Nanobody variants against the Desulfovibrionaceae fatty acid metabolism regulator protein

The target was the fatty acid metabolism regulator protein from Desulfovibrionaceae, with the sequence: MKRDIILDTAARLFAERGFSNTPTSLLAKEAGVAEGTIFRHFRTKDDIFLTLITNVKNQLIEDIEKYLEVREPENALEKVESVIKSFYVFVKKNHMEFSLIFRDAPTRYCGNSEDFFIQIKEIYAYVTGYLCDSIDEGKLDGSIIADIDAQETADMLMATMVGLVRGMHFGFIEPSDNMLKTVLRNFKKILC

The starting nanobody, numbered sequentially rather than by an antibody scheme, was: QWQLVESGGGLVQAGGSLRLSCTASGFSLYLYKSGWYRQTAGNEREWVAFIYFAGTTKYADSVKGRFTISRDNAKNTVYLQMNSLKPEDTAVYYCATQLHGFPEESSWGQGTPVTVSS

In silico complex, binder last:
């Protein structure tokens, strides 16, 4: 469908060139559509960007929940590890779209920054909230040590994952399956 | 436009029950922790009960065992079942939501008054 082609092309161009450096005429050319076709599907370039971010949020949530449904973690520590793993796998698979979320100062890209920024906040809140609740659950089921602050630890885990994603996107960190194993091993030492 | 609308308040005899409802529009309540505060005249609002997006519930000591919070994601609604009501439960009850870790992303309803007669 032309709408999906426009979105896929926009994700690539925004990730490669930046939002501000991607005029709708370039987007139309690269998507193989007339510029009027873009405006038939999206009112503004901001609407395209907001749609991309909202779709990434919804897909991330859906993938994490599906992974947990299939994995069926036996305790809260396994829940934490499953969230981290599924987040990492999702980011590797969707790196173009996900790079749009973790670039500097997202408000620089969009004139209606409140609508855009709330999507980013909802991603953070979903992941850190799930981690925080799981850490507290783990204190009760015995799989996670009681002597840690759940919110601060969840924030630290998320910041580490975001830092890895940004480093891989910019080429400062080599993506590898070994990195995920290292992350999980070290987080387990912190939680146990 | 983000809104929270409470309903279900009213006058009830001590020992009775009420069910408060709070319906969200403009956002998905499922992604937010949500709950109830109450306020008596001349006092600060006090929290009553919360439900977290993963379903964990927490209650103030004063209502534990009598009140039950629940959520219906399909209806975008959070409920407070209040049983064994006491005159000291008389208050205006406010629905509130908060995005986890972002207290500035919070919303409040207009309040629904509950009066428990002795």
């Amino acid at each position: 469908m032309k709408r999906d082609i426009i979105l896929d092309t926009a994700a690539r161009l925004f990730a490669e060139r930046g939002f501000s450096n991607t005029p709708t005429s370039l987007l139309a050319k690269e998507a193989g559509v007339a510029e009027g076709t873009i405006f038939r599907h999206f009112r503004t370039k901001d609407d395209i960007f907001l749609t991309l971010i909202t779709n990434v949020k919804n897909q991330l949530i859906e993938d994490i929940e599906k992974y947990l449904e299939v994995r069926e973690p036996e305790n809260a520590l396994e829940k934490v590890e499953s969230v981290i793993k599924s987040f990492y796998v999702f980011v590797k698979k969707n790196h173009m779209e996900f790079s749009l979320i973790f670039r500097d100062a997202p408000t620089r890209y969009c004139g209606n920054s409140e609508d855009f920024f709330i999507q980013i906040k909802e991603i953070y809140a979903y992941v850190t909230g799930y981690l925080c609740d799981s850490i507290d659950e783990g204190k009760l089921d015995g799989s996670i040590i009681a002597d840690i602050d759940a919110q601060e630890t969840a924030d630290m885990l998320m910041a580490t994952m975001v830092g890895l994603v940004r480093g891989m996107h910019f080429g400062f960190i080599e993506p590898s399956d070994n990195m995920l194993k290292t992350v999980l091993r070290n987080f387990k030492k912190i939680l146990c | 436009q983000w809104q929270l609308v409470e309903s279900g308040g009213g006058l009830v005899q001590a020992g009775g029950s009420l069910r408060l409802s709070c319906t969200a529009s403009g956002f998905s309540l499922y992604l937010y922790k949500s709950g109830w505060y109450r306020q008596t005249a001349g006092n600060e609002r006090e929290w009553v009960a919360f439900i977290y997006f993963a379903g964990t519930t927490k209650y103030a000591d004063s209502v534990k065992g009598r009140f039950t919070i629940s959520r219906d994601n399909a209806k975008n609604t959070v409920y407070l079942q209040m049983n064994s009501l006491k005159p000291e439960d008389t208050a205006v009850y406010y629905c509130a939501t908060q995005l986890h870790g972002f207290p500035e992303e919070s919303s409040w309803g207009q309040g629904t008054p509950v009066t428990v007669s002795s």

All structures and binding outcomes described here were computed, not measured.

Predicted binding after F53Y, in the binder's CDR2, was much stronger. Tyrosine kept the phenylalanine's packing against target Y126, G129 and Y130, reached A125 and made a backbone hydrogen bond to D133. Elsewhere, binder Y32 gained packing against target E122, and binder T56 a hydrogen bond to target E137. The added hydroxyl may have suited this partly polar helical surface. This design became the baseline.

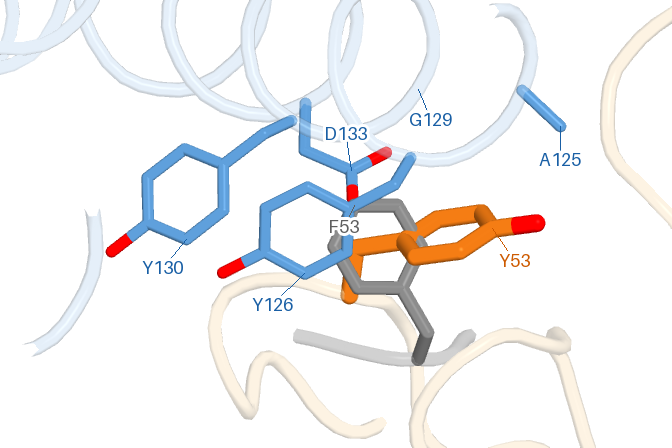
F53Y, with the old side chain in gray, the new one in orange and target A125, Y126, G129, Y130 and D133 in blue. The close-ups each come from a single predicted structure, whose polar contacts are dashed; the description keeps to bonds found in a majority of the models.

With L31H + Y53W, the modelled complex seemed far more loosely bound. In the baseline, CDR1 residue L31 lay against target I61 and E122, and binder Y53 against target Y126, G129 and Y130. The variant could not be placed reliably, so a polar imidazole beside I61 and an oversized indole over G129 remained only possible causes.

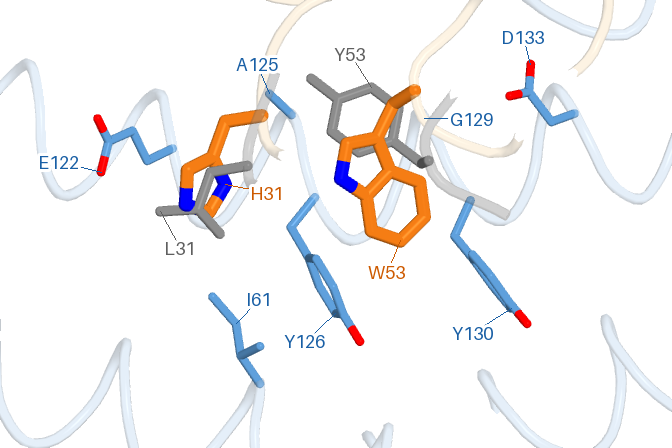
L31H + Y53W near target I61, E122, Y126, Y130 and D133.

F102D, in CDR3, appeared to leave predicted affinity for the target far lower. The phenylalanine had rested on target K121, Y124 and A125, whereas aspartate gave no dependable binding geometry. A short carboxylate apparently could not substitute for the ring's packing, even near a lysine.

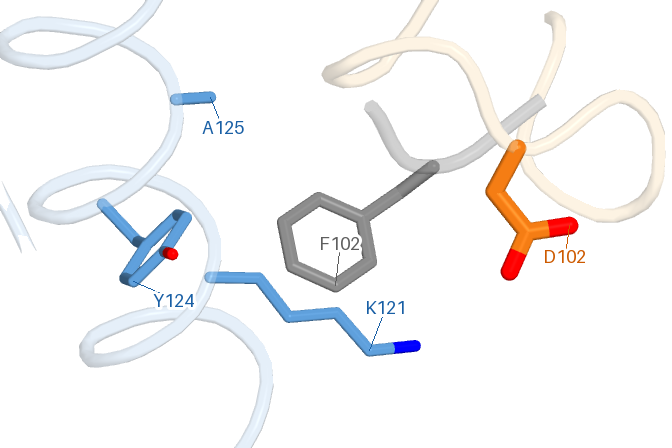
F102D overlaid on the baseline pose, beside target K121, Y124 and A125.

For L99Y + H100L, both in CDR3, the prediction was greatly weakened binding relative to the baseline. L99 had contacted target K121, E122 and A125, while H100 had lain along target A125, T128, G129 and C132 and hydrogen-bonded to Q151. The new contacts were unresolved. Tyrosine may have crowded the helix, and a leucine side chain cannot hydrogen-bond, but these effects were not separated.

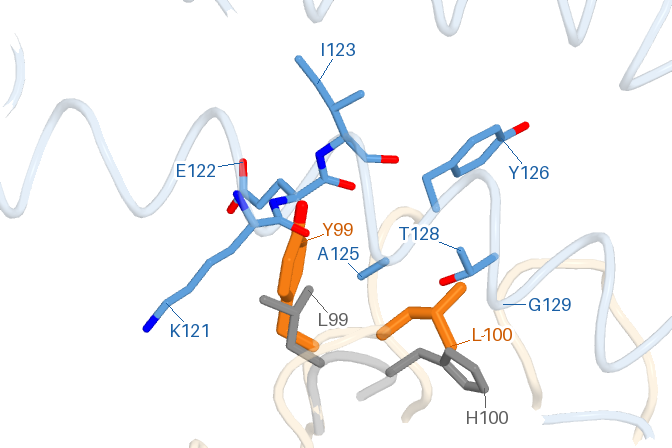
L99Y + H100L overlaid on the baseline pose, beside target K121, E122, A125, T128 and G129.

Computed binding after Y32T + F102G was much weaker. CDR1 residue Y32 had packed against target E122 and hydrogen-bonded to it, probably beyond the reach of threonine. Glycine also removed the ring that had covered target K121, Y124 and A125. No trustworthy arrangement emerged, and either loss could have been responsible.

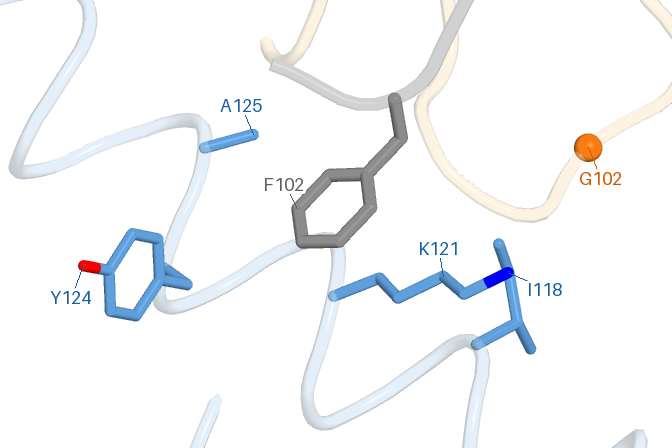
F102G overlaid on the baseline pose, near target I118, K121, Y124 and A125.

With Y52F + E104D, the predicted complex seemed much more loosely bound. Binder Y52 had touched target D133, and binder E104 had formed a salt bridge with target K121. Although both replacements were conservative, the nanobody's position became uncertain. The missing hydroxyl or the shorter reach of aspartate may have mattered.

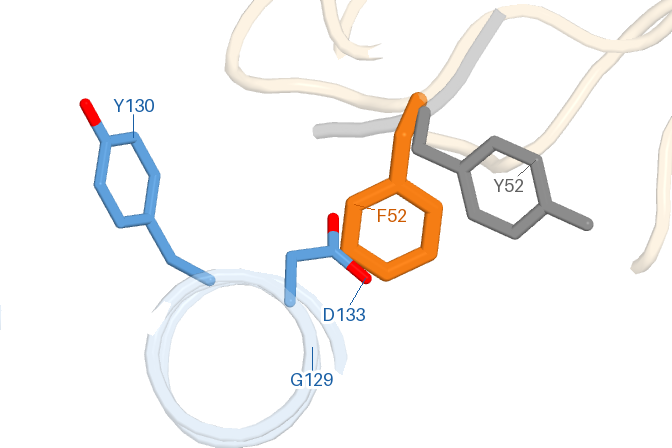
Y52F overlaid on the baseline pose, beside target G129, Y130 and D133.

Y30I + Y52N appeared to leave modelled affinity higher. In CDR1, isoleucine kept the contact with target I61 and exchanged target Y126 for E65. In CDR2, asparagine met target D133, as tyrosine had. An aliphatic group beside I61 and a small amide beside an acid were both plausible fits, though neither could be credited alone. Both were carried into the baseline.

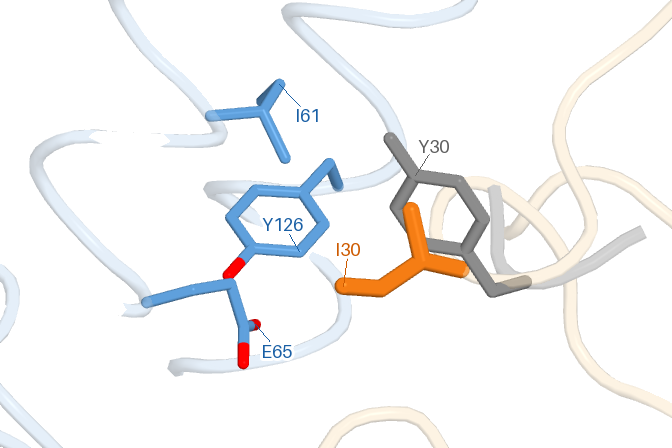
Y30I beside target I61, E65 and Y126.

For N52Y + F102Y, predicted binding was essentially unchanged relative to the baseline, which was retained. Binder Y52 still met target D133, while Y102 kept target K121 and A125 but lost Y124. Binder I30 also lost its contact with target I61. Position 102 seemed to tolerate another aromatic ring, unless the two replacements offset each other.

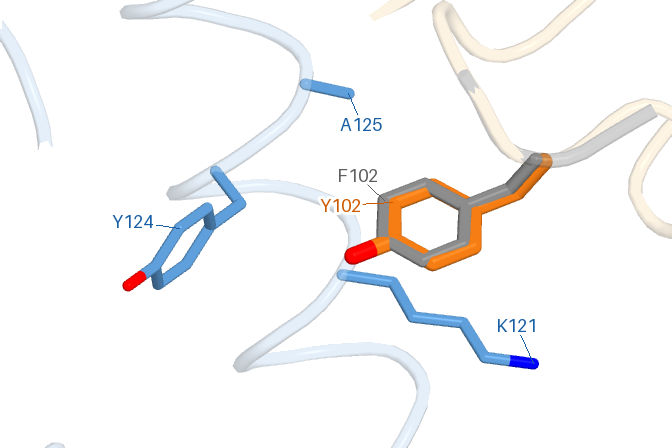
F102Y beside target K121, Y124 and A125.

Binding after Y32P + F102D was expected to be far weaker. No reliable structure of the complex was obtained. Proline removed the side chain that had engaged target E122 and may have distorted CDR1. F102D had already been strongly unfavorable alone, so the proline's own cost could not be judged.

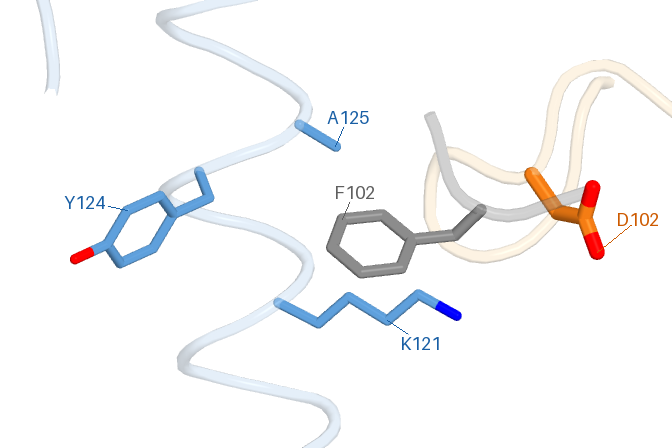
F102D beside target K121, Y124 and A125.

With N52Y + A54L, the computed complex seemed more loosely bound. CDR2 residue A54 had touched only target Y130, whereas leucine also reached D133 and S134. Binder Y52 stayed against target D133, and binder I30 again lost target I61. Because those last features had also appeared in a neutral design, leucine's bulk was a possible cause, but the contacts did not settle this.

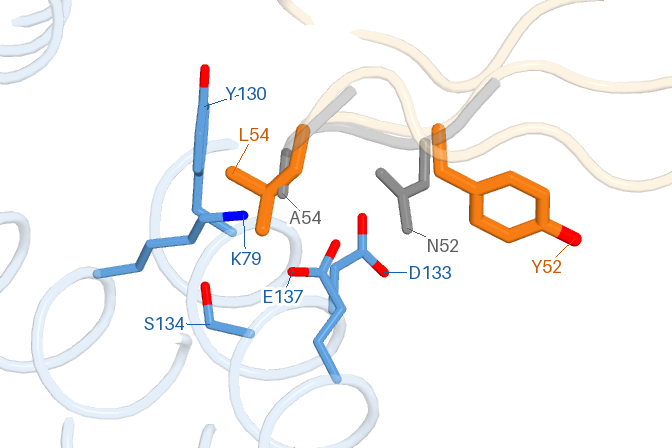
N52Y + A54L near target K79, Y130, D133, S134 and E137.

The reversion Y53F appeared to leave predicted affinity much lower. Phenylalanine preserved the packing against target Y126, G129 and Y130, and even the backbone hydrogen bond to D133. The contacts therefore did not explain the loss, although the exchange had now favored tyrosine in both directions.

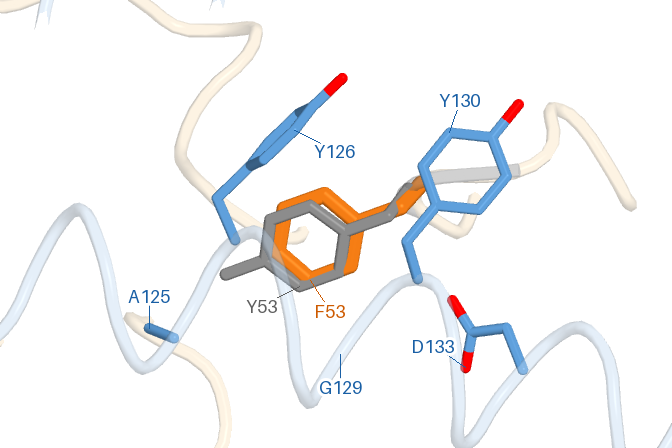
Y53F beside target A125, Y126, G129, Y130 and D133.

For I30Q, modelled binding was about the same as for the baseline. Isoleucine had packed against target I61 and E65, while glutamine only grazed these residues and Y126. Close packing at binder position 30 thus seemed to contribute little. I30 was kept.

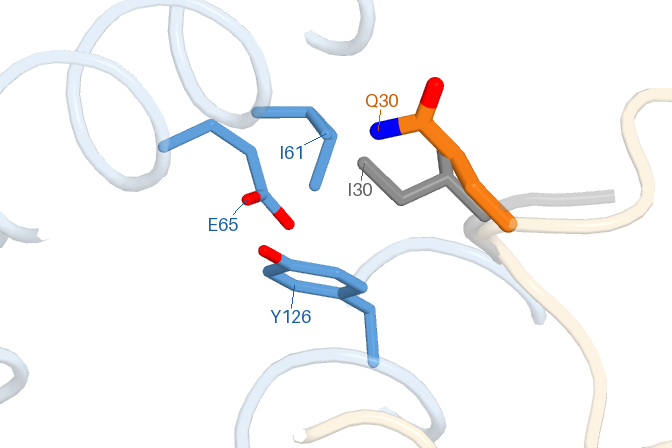
I30Q beside target I61, E65 and Y126.

Predicted binding after L31K + N52H was far weaker. In this baseline, binder L31 sat among target K57, I61, E122 and Y126, and binder N52 against target D133. The variant had no well-defined placement. Lysine may have disrupted nonpolar packing while bringing a like charge near K57, though a contribution from histidine could not be excluded.

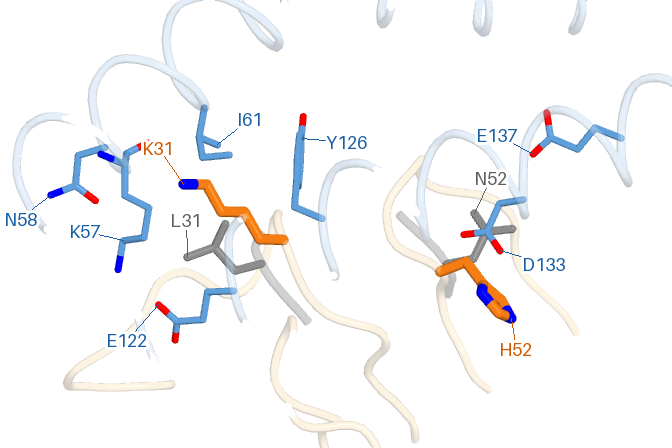
L31K + N52H overlaid on the baseline pose, near target K57, I61, E122, Y126 and D133.

With Y53A + H100F, the modelled complex seemed much more loosely bound. Alanine removed the ring lying over target Y126, G129 and Y130. Phenylalanine kept a ring at binder position 100 but lacked the nitrogens able to hydrogen-bond with target Q151. Without a credible geometry for the variant, either loss was a plausible cause.

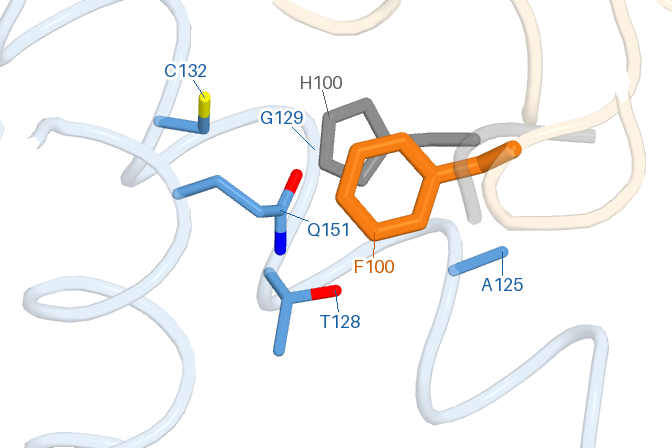
H100F beside target A125, T128, G129, C132 and Q151.

A54V + E105V appeared to leave computed affinity higher. Binder V54 extended alanine's contact with target Y130 to D133 and S134. In CDR3, E105 had packed against target I118 and K121 and formed a salt bridge with the latter, whereas V105 made no persistent contact. Binder I30 also lost target I61, F102 lost target A125, and T56 lost its hydrogen bond to target E137. Compact valine may have fitted position 54 better than leucine, which reached the same residues, but neither replacement was isolated. This design became the baseline.

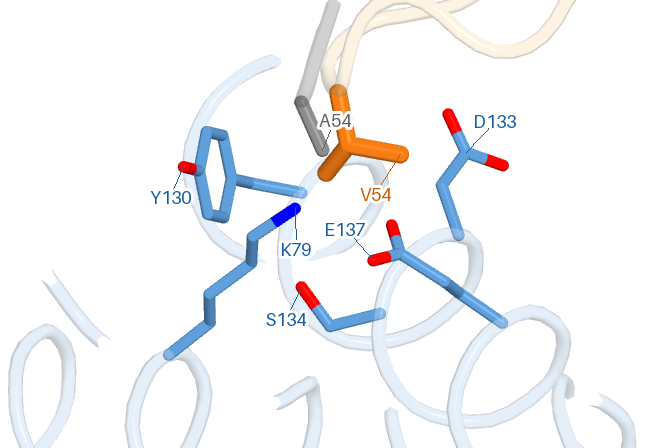
A54V near target K79, Y130, D133, S134 and E137.

For V54T + H100V, the prediction was weakened binding relative to the baseline. Binder T54 kept target Y130 and D133 and exchanged S134 for E137, to which it hydrogen-bonded. V100 merely brushed target A125, giving up histidine's packing along the helix and its bond to Q151. Binder Y53 and F102 regained target A125, and binder T56 its bond to target E137. The loss of histidine probably outweighed these gains.

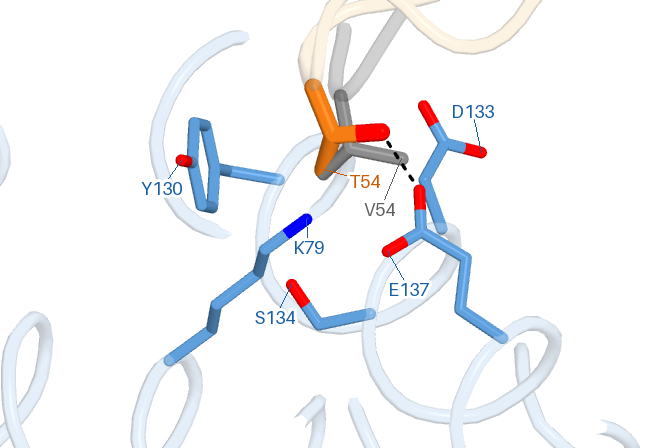
V54T near target K79, Y130, D133, S134 and E137.

The highest-ranked design carried Y30I + Y52N + F53Y + A54V + E105V, had a confidently modelled interface and was predicted to bind far better than the starting nanobody. Its sequence was: QWQLVESGGGLVQAGGSLRLSCTASGFSLILYKSGWYRQTAGNEREWVAFINYVGTTKYADSVKGRFTISRDNAKNTVYLQMNSLKPEDTAVYYCATQLHGFPEVSSWGQGTPVTVSS

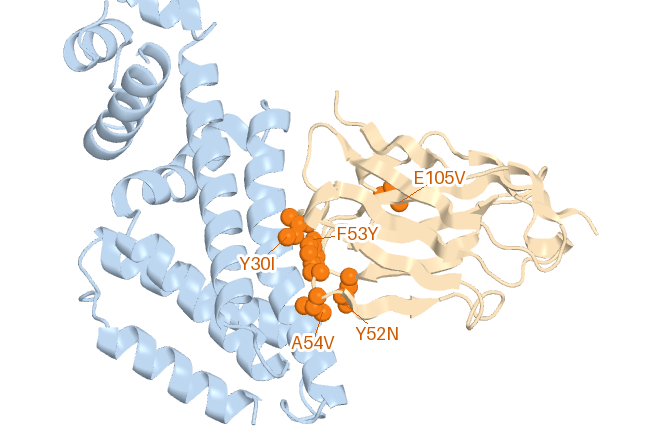
The final complex, with the target in pale blue, the binder in pale orange and side chains differing from the start as orange spheres.

Overall, the predictions favored a binder that covered the target helix from K121 to D133 with rings. The clearest preferences, from single replacements, were tyrosine over phenylalanine at binder position 53 and phenylalanine over aspartate at 102, where tyrosine also seemed acceptable. Paired replacements suggested keeping leucines at 31 and 99 for packing, and Y32 and H100 for hydrogen bonds to target E122 and Q151, respectively. Valines at 54 and 105 were favored together, while position 30 accepted isoleucine or glutamine, and 52 apparently asparagine or tyrosine. The predictions disfavored designs that removed the rings at 32, 53 or 102, placed polar or charged residues at 31, enlarged 53 to tryptophan or 54 to leucine, or exchanged H100 for a nonpolar side chain.